Q: What is the target, and where does the binder sit?

A: It is a bacterial DUF4258 domain-containing protein, possibly just one domain of it. The binder, a nanobody, is modelled against several strands, their neighbouring loops and a short stretch of helix. All structures and binding outcomes here are computed predictions, not measurements.

Q: The target sequence is: MKIKFSFHAIERIKERGIEKSIIFDAIASPDKMETSSVKSDRFLFKKIYFNLQHKRDHLLIIVCEKEEDVLKVITIIDTSKISKHF

The starting nanobody is: QVQLVESGGGLVQAGGSLRLSCAASGSLEGMILRGWYRQAPGKQRELVAAINGRGITAYADSVKGRFTLSRDNAKNTVYLQMNSLKPEDTAVYYCNVFQSRDYWGQGTQVTVSS

Computed backbone of the complex, before any changes:
Amino acid sequence: MKIKFSFHAIERIKERGIEKSIIFDAIASPDKMETSSVKSDRFLFKKIYFNLQHKRDHLLIIVCEKEEDVLKVITIIDTSKISKHF
Amino acid sequence: QVQLVESGGGLVQAGGSLRLSCAASGSLEGMILRGWYRQAPGKQRELVAAINGRGITAYADSVKGRFTLSRDNAKNTVYLQMNSLKPEDTAVYYCNVFQSRDYWGQGTQVTVSS
């Protein structure tokens, strides 16, 4: 199974200092999974995790699009505003 | 390689219920997502419900609260329980497995009369 990252997602990961292992974990074992009403092959994988840098829980949202043979990470969102975005 | 067989479609009056089944043959090792899509005449195929390997589900907004996706791992089968059916649910429903690639069933017609 292939997971690919868009150029935009790579830049967001670098900016936020997020380990790819946390992203893979969020895809494999999310706390919540949603689909887009606008784009039916788009999936959101939501995972609450403990952010070591900020020493608090964050919500990680992995925005993916399903292509025939790959799950493409379009972007990531990492926020401390859990109840607003969960 | 994976083969999918749907069953359970049919004609039902609005407000009624149907249960669709999708049995998979072959190995689902490495599967990411499994579930149901639907396509009405003249419309694009849309996701109805999906379940991942850990049992986490997602539903299209139009079916939340009315449809329930479940699985029986021993039978390698997923089920879509469709309650409170509406005429706009009329479509061909396709079982899908996303693994090394997309695998699709043949489709089963669901027709909801008003």

How are the variants compared?

A: Each is built on and compared with the template, the best design so far. Substitutions are always in the binder, and numbering runs sequentially along each chain, with no antibody scheme.

Q: Does p.Ile51Leu disrupt association with the target?

A: No, predicted association is about the same, and the template stays. Either isomer at this CDR2 position only grazes target Met33, so little changes at the interface.

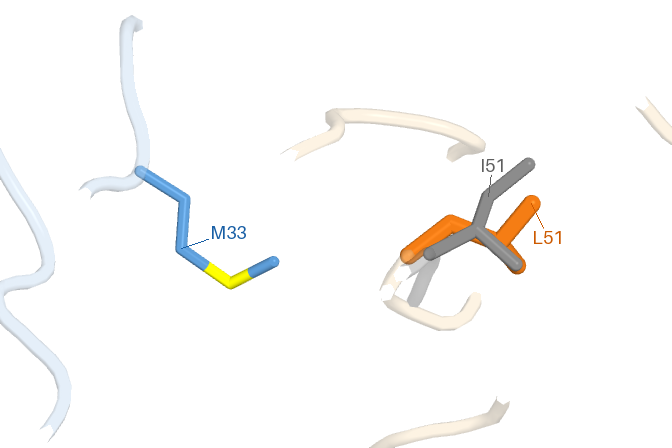
The p.Ile51Leu substitution by target Met33, with the old side chain gray, the new one orange and target residues blue. Dashes in these pictures mark polar contacts in a single prediction; the text counts only contacts that most of the models share.

Q: What is the net effect of p.Ala58Ser?

A: A large predicted loss. Ala58 in CDR2 rests against target Met33 and Glu34, while the serine variant has no reliable modelled pose. A hydroxyl may be poorly accommodated in this close contact.

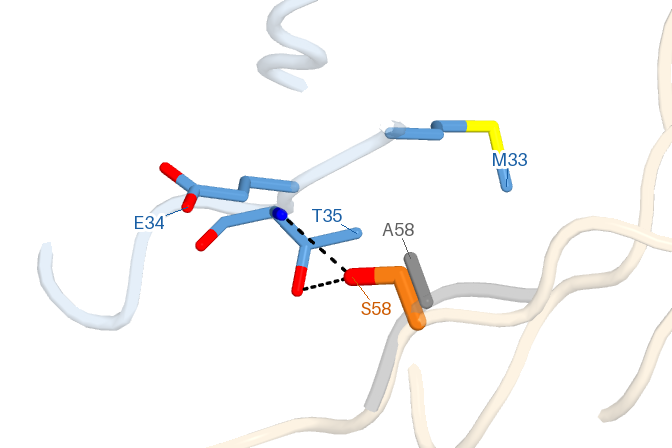
Binder p.Ala58Ser with target Met33, Glu34 and Thr35.

Q: Statement: p.Phe98Tyr would impair recognition. True?

A: True, predicted recognition is severely impaired. Phe98 in CDR3 packs against target Lys66, Val70 and Leu71. Tyrosine still touches Lys66 and Leu71 and hydrogen-bonds to the backbone of Val70 and Leu71, but stops packing on Val70. The new bonds may not repay the cost of burying a hydroxyl.

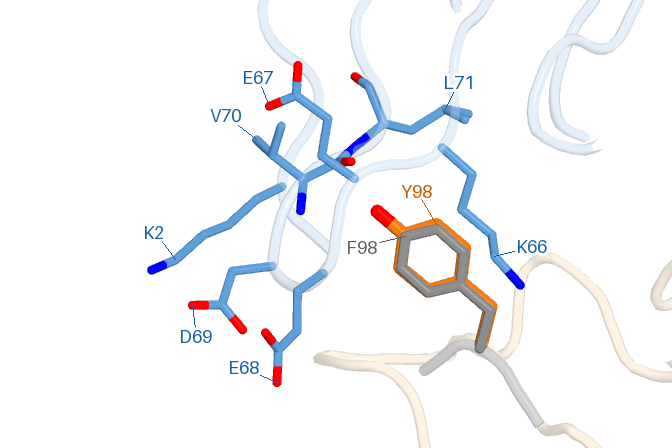
Binder p.Phe98Tyr with target Lys2 and Lys66 through Leu71.

Q: Does the p.Phe98Trp variant retain less affinity than the template?

A: Yes, far less is predicted, and no dependable pose emerges. The larger indole probably cannot fit where phenylalanine meets target Lys66, Val70 and Leu71.

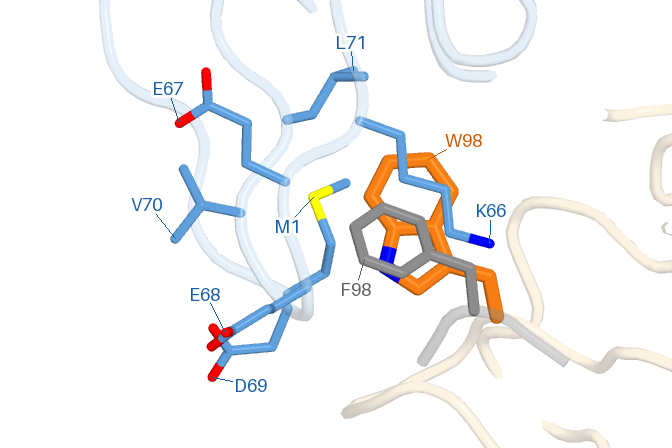
Binder p.Phe98Trp with target Met1 and Lys66 through Leu71.

Q: Would switching to p.Arg54Trp improve our hit?

A: No, it is a predicted setback. Arg54 in CDR2 hydrogen-bonds to target Ser29, whereas tryptophan lies against Ala28 and Ser29. This spot may favor a flexible, positively charged side chain over a rigid ring.

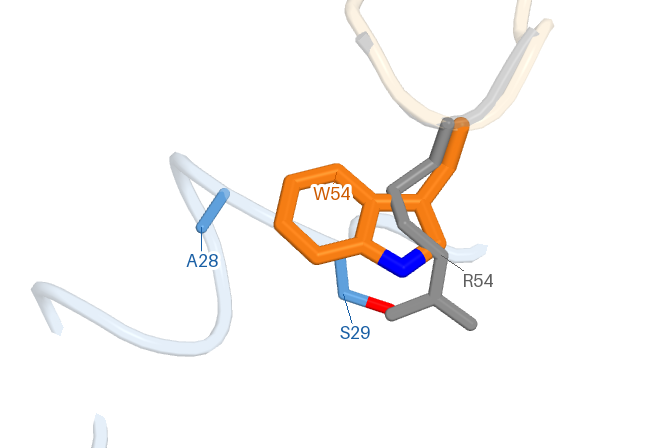
Binder p.Arg54Trp with target Ala28 and Ser29.

Q: Real talk, is p.Asn96Ala bad news for binding?

A: Yes, predicted binding suffers. Asn96 in CDR3 hydrogen-bonds to target Lys66, while alanine makes no lasting contact. Framework Tyr37 also loses its bonds to target Asp41 and Lys66. Backbone bonds appear elsewhere in CDR3, but binder Asp102 ends up near the like-charged target Asp69. The amide may help organize this polar patch.

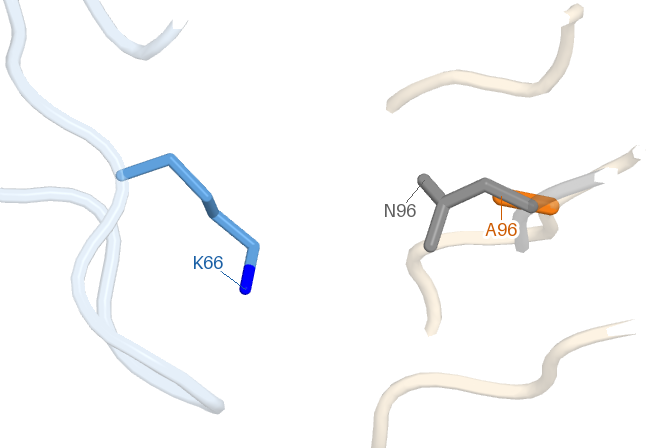
Binder p.Asn96Ala with target Lys66.

Q: Does p.Ala58Phe disrupt association?

A: Yes, severely in the prediction, which finds no convincing pose. A phenyl ring probably needs much more room than alanine has against target Met33 and Glu34.

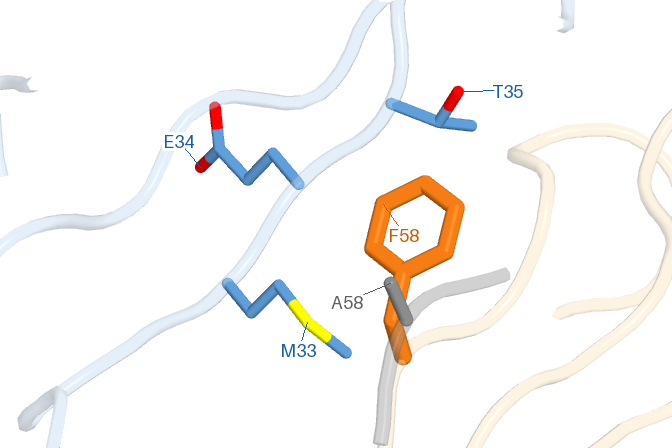
Binder p.Ala58Phe with target Met33, Glu34 and Thr35.

Q: What is the net effect of p.Arg101Lys?

A: Essentially none is predicted, so the template stands. Both side chains at this CDR3 position keep a positive charge near target Glu68 and Asp69 while hardly touching them. Framework Leu47 loses contact with target Ser40 at no evident cost.

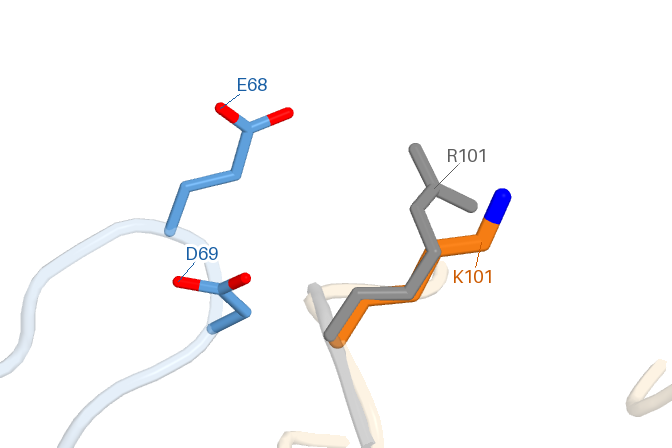
Binder p.Arg101Lys with target Glu68 and Asp69.

Q: Statement: p.Arg54Lys would impair recognition. True?

A: Not true; predicted recognition improves, and this becomes the template. Lysine packs against target Ser29 in place of arginine's hydrogen bond, and binder Leu47 leaves target Ser40. The contacts do not readily explain the gain, though a slimmer charged side chain may fit more easily.

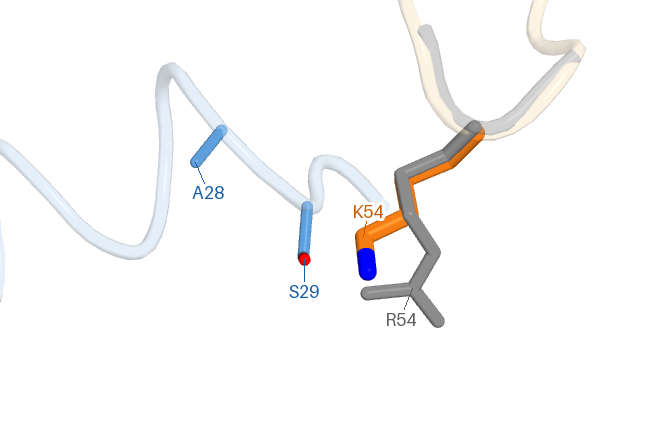
Binder p.Arg54Lys with target Ala28 and Ser29.

Q: Does the p.Ile56Lys variant retain less affinity than the template?

A: Yes, it is expected to retain less. Ile56 in CDR2 lies against target Lys32 and Met33. Lysine trades that packing for contact with Asp31 and a hydrogen bond to its backbone, suggesting that a compact side chain seated on Lys32 and Met33 is worth more.

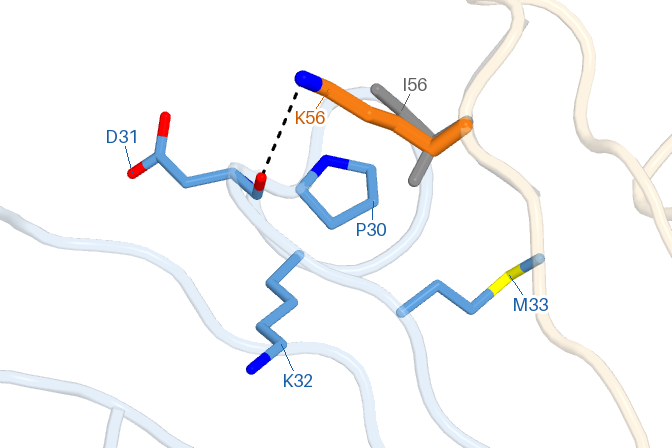
Binder p.Ile56Lys with target Pro30 through Met33.

Q: Would switching to p.Asn52Thr improve our hit?

A: Yes, it is a predicted improvement and joins Lys54 in the template. Asn52 in CDR2 touches target Met33, and threonine reaches Pro30 as well. CDR1 also gains contacts: the Gly30 backbone bonds to target Lys2, Ile32 meets target Ile3, and Leu33 meets target Phe45. A small, branched polar residue may seat both loops better.

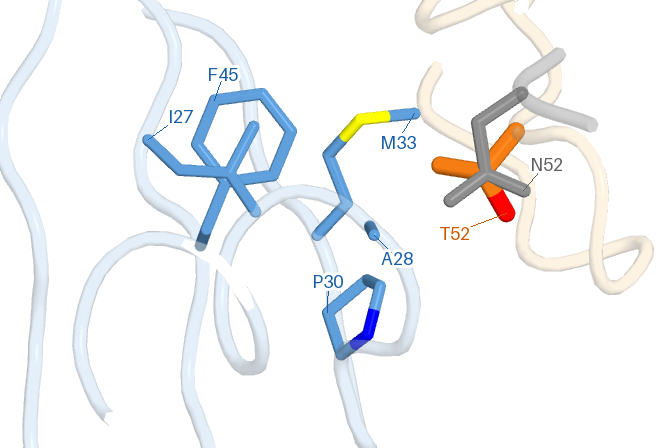
Binder p.Asn52Thr with target Ile27, Ala28, Pro30, Met33 and Phe45.

Q: Real talk, is p.Ile32Leu bad news?

A: No, the predicted news is neutral, and Ile32 stays. This CDR1 residue packs against target Lys2 and Ile3. Leucine adds Ile27 and Ala28, but touching more residues brings no clear benefit.

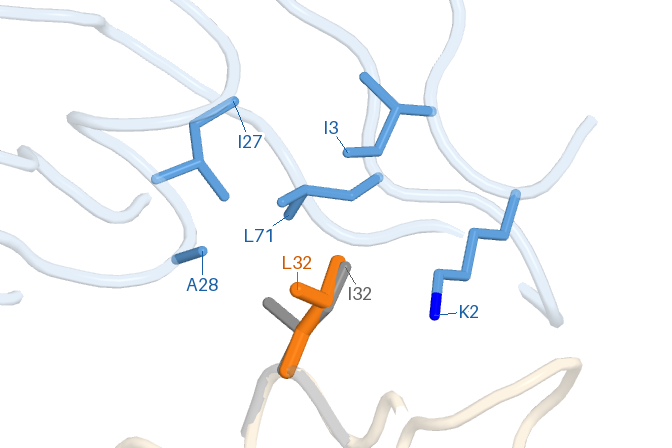
Binder p.Ile32Leu with target Lys2, Ile3, Ile27, Ala28 and Leu71.

Q: Does p.Ala58Val disrupt association?

A: Yes, predicted association is badly disrupted. Valine keeps alanine's contacts with target Met33 and Glu34 and adds Thr35, but CDR1 shifts. Binder Ile32 trades target Lys2 for Ile27 and Phase-matched packing is not restored, as binder Leu33 loses target Phe45 to Ile32. Even modest extra bulk here seems to unseat the binder.

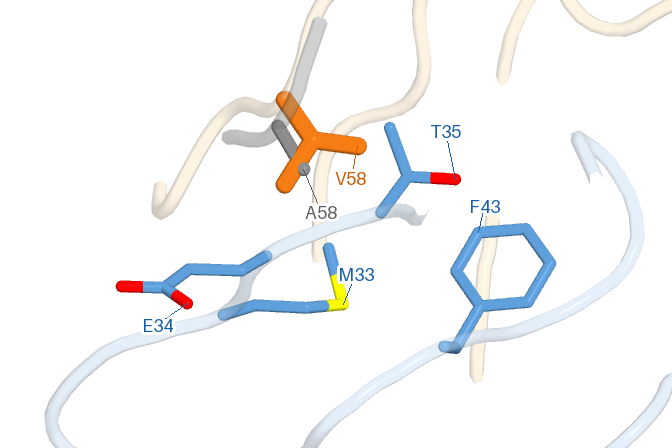
Binder p.Ala58Val with target Met33, Glu34, Thr35 and Phe43.

Q: What is the net effect of p.Leu33Tyr/p.Ala58Asn?

A: A large predicted loss, with no trustworthy pose. In the template, binder Leu33 nestles against target Met33, Phe43 and Phe45, and Ala58 against Met33 and Glu34. Both replacements add size and polarity. The other results at position 58 make asparagine suspect, but the effects cannot be separated.

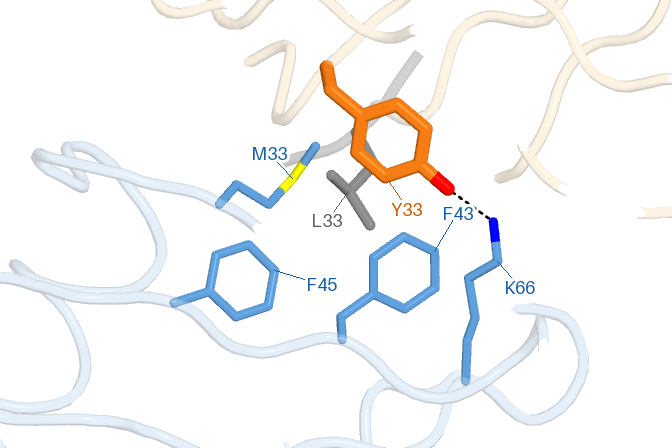
The p.Leu33Tyr substitution of this pair, with target Met33, Phe43, Phe45 and Lys66.

Q: Statement: p.Ile56Thr/p.Asn96Gln would impair recognition. True?

A: Not true; recognition is predicted to improve, and both substitutions enter the template. Thr56 preserves isoleucine's packing on target Pro30, Lys32 and Met33 and adds a hydrogen bond to the Pro30 backbone. Asn96 only brushes target Lys66 in the preceding template, as does its replacement glutamine, and binder Ala58 gains target Thr35. The added bond is a plausible contributor, but neither substitution is tested alone.

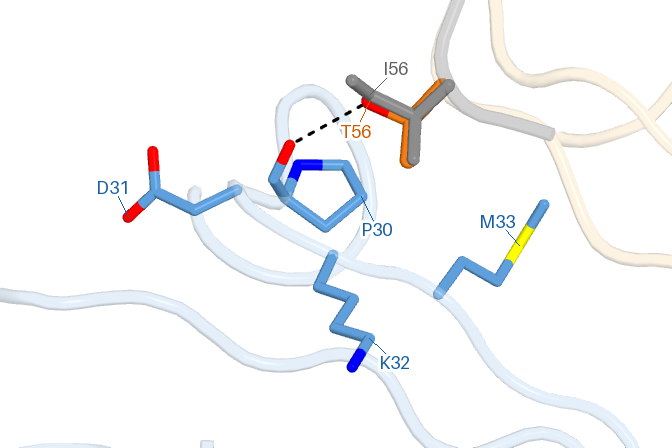
The p.Ile56Thr substitution of this pair, with target Pro30 through Met33.

Q: Does the p.Thr56Gly/p.Arg101Glu variant retain less affinity than the template?

A: Yes, far less by prediction. Glycine gives up threonine's bond and most of its packing, just skimming target Pro30 and Met33. Glu101 all but loses arginine's contact with target Asp69 and brings a negative charge to an acidic loop. Binder Thr52 and Lys54 gain bonds to the target Ala28 backbone, while Ala50 loses target Phe43 and Ala58 loses target Thr35. Either substitution could be responsible.

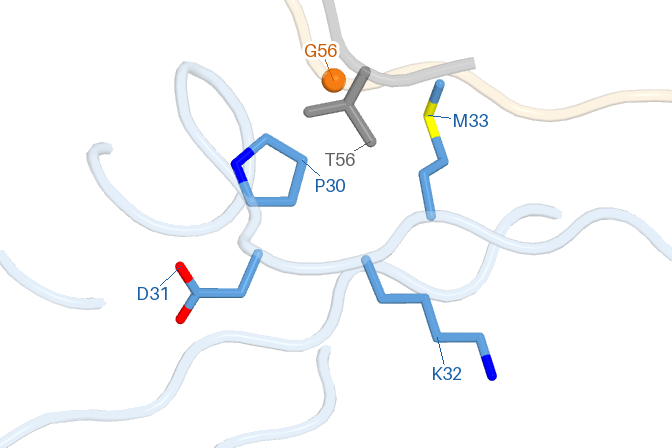
The p.Thr56Gly substitution of this pair, with target Pro30 through Met33.

Q: Would switching to p.Phe98Ser improve our hit?

A: No, it is a major predicted setback. Phe98 now packs against target Lys2, Lys66, Asp69, Val70 and Leu71, whereas serine touches only Met1. Binder Ile32 and Gln99 also turn to target Met1, and Ala50 and Ala58 lose contacts. With tyrosine and tryptophan also faring poorly, this site appears to need both the size and the nonpolar character of a phenyl ring.

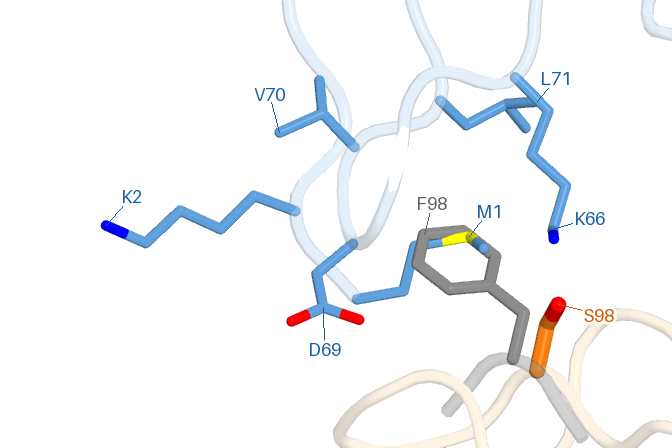
Binder p.Phe98Ser with target Met1, Lys2, Lys66, Asp69, Val70 and Leu71.

Q: Real talk, is p.Thr52Val bad news?

A: Yes, predicted binding suffers badly, and no credible pose remains. Valine has nearly the shape of the threonine that lies against target Pro30 and Met33, so the hydroxyl probably matters. The template's contacts do not show why, since it has no hydrogen bond to the target.

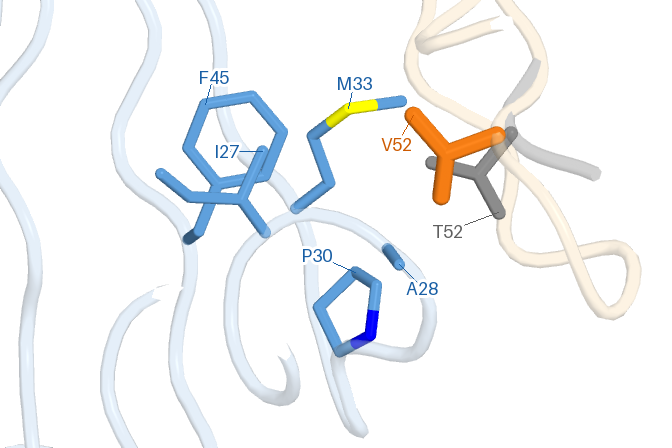
Binder p.Thr52Val with target Ile27, Ala28, Pro30, Met33 and Phe45.

Q: Does p.Ile32Leu disrupt association on the current template?

A: No, predicted association is again about the same, so isoleucine remains. As before, leucine keeps target Lys2 and Ile3 and reaches Ile27 and Ala28, suggesting room for either shape.

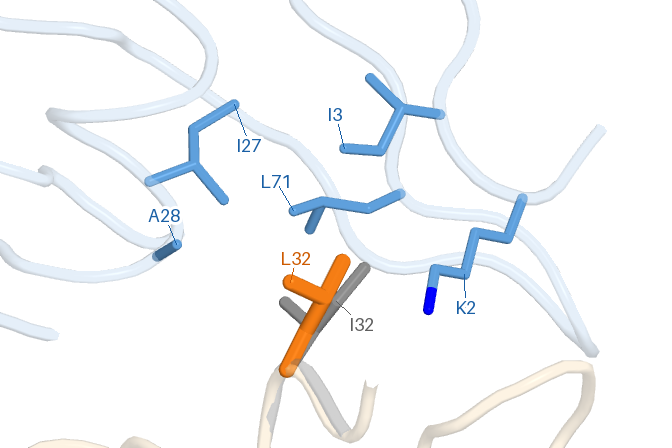
Binder p.Ile32Leu on this template, with target Lys2, Ile3, Ile27, Ala28 and Leu71.

Q: Which design is best overall?

A: The one carrying p.Asn52Thr/p.Arg54Lys/p.Ile56Thr/p.Asn96Gln. It is predicted to bind far better than the start, and its interface is modelled with confidence.

Its sequence is: QVQLVESGGGLVQAGGSLRLSCAASGSLEGMILRGWYRQAPGKQRELVAAITGKGTTAYADSVKGRFTLSRDNAKNTVYLQMNSLKPEDTAVYYCQVFQSRDYWGQGTQVTVSS

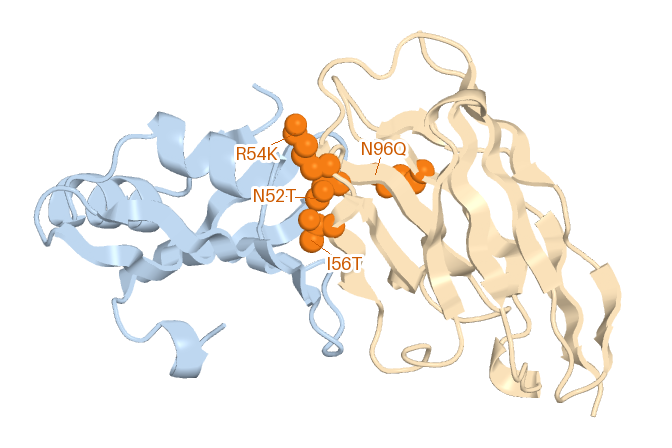
The final complex, with the target pale blue, the binder pale orange and side chains that differ from the start as orange spheres.

Q: What does this target want from a binder?

A: The predictions favor closely fitted side chains in CDR2, along target Ser29 to Thr35. That means threonine at binder position 52, lysine at 54 and alanine at 58. Threonine at 56 both packs and bonds to the target backbone, though its gain is shared with Gln96.

In CDR3 they favor phenylalanine at 98, against target Lys66, Val70 and Leu71, and an amide at 96. Arginine or lysine serves at 101 beside the acidic loop, and Asp102 keeps a salt bridge to target Lys66. In CDR1, Leu33 covers the greasy patch of target Met33, Phe43 and Phe45, while position 32 accepts isoleucine or leucine.

The predictions argue most strongly against anything larger than alanine at 58, replacing Phe98, and removing the hydroxyl at 52. They also disfavor tryptophan at 54, lysine at 56, alanine at 96, and Gly56 combined with Glu101. Extra contacts or hydrogen bonds alone are no assurance of better predicted binding.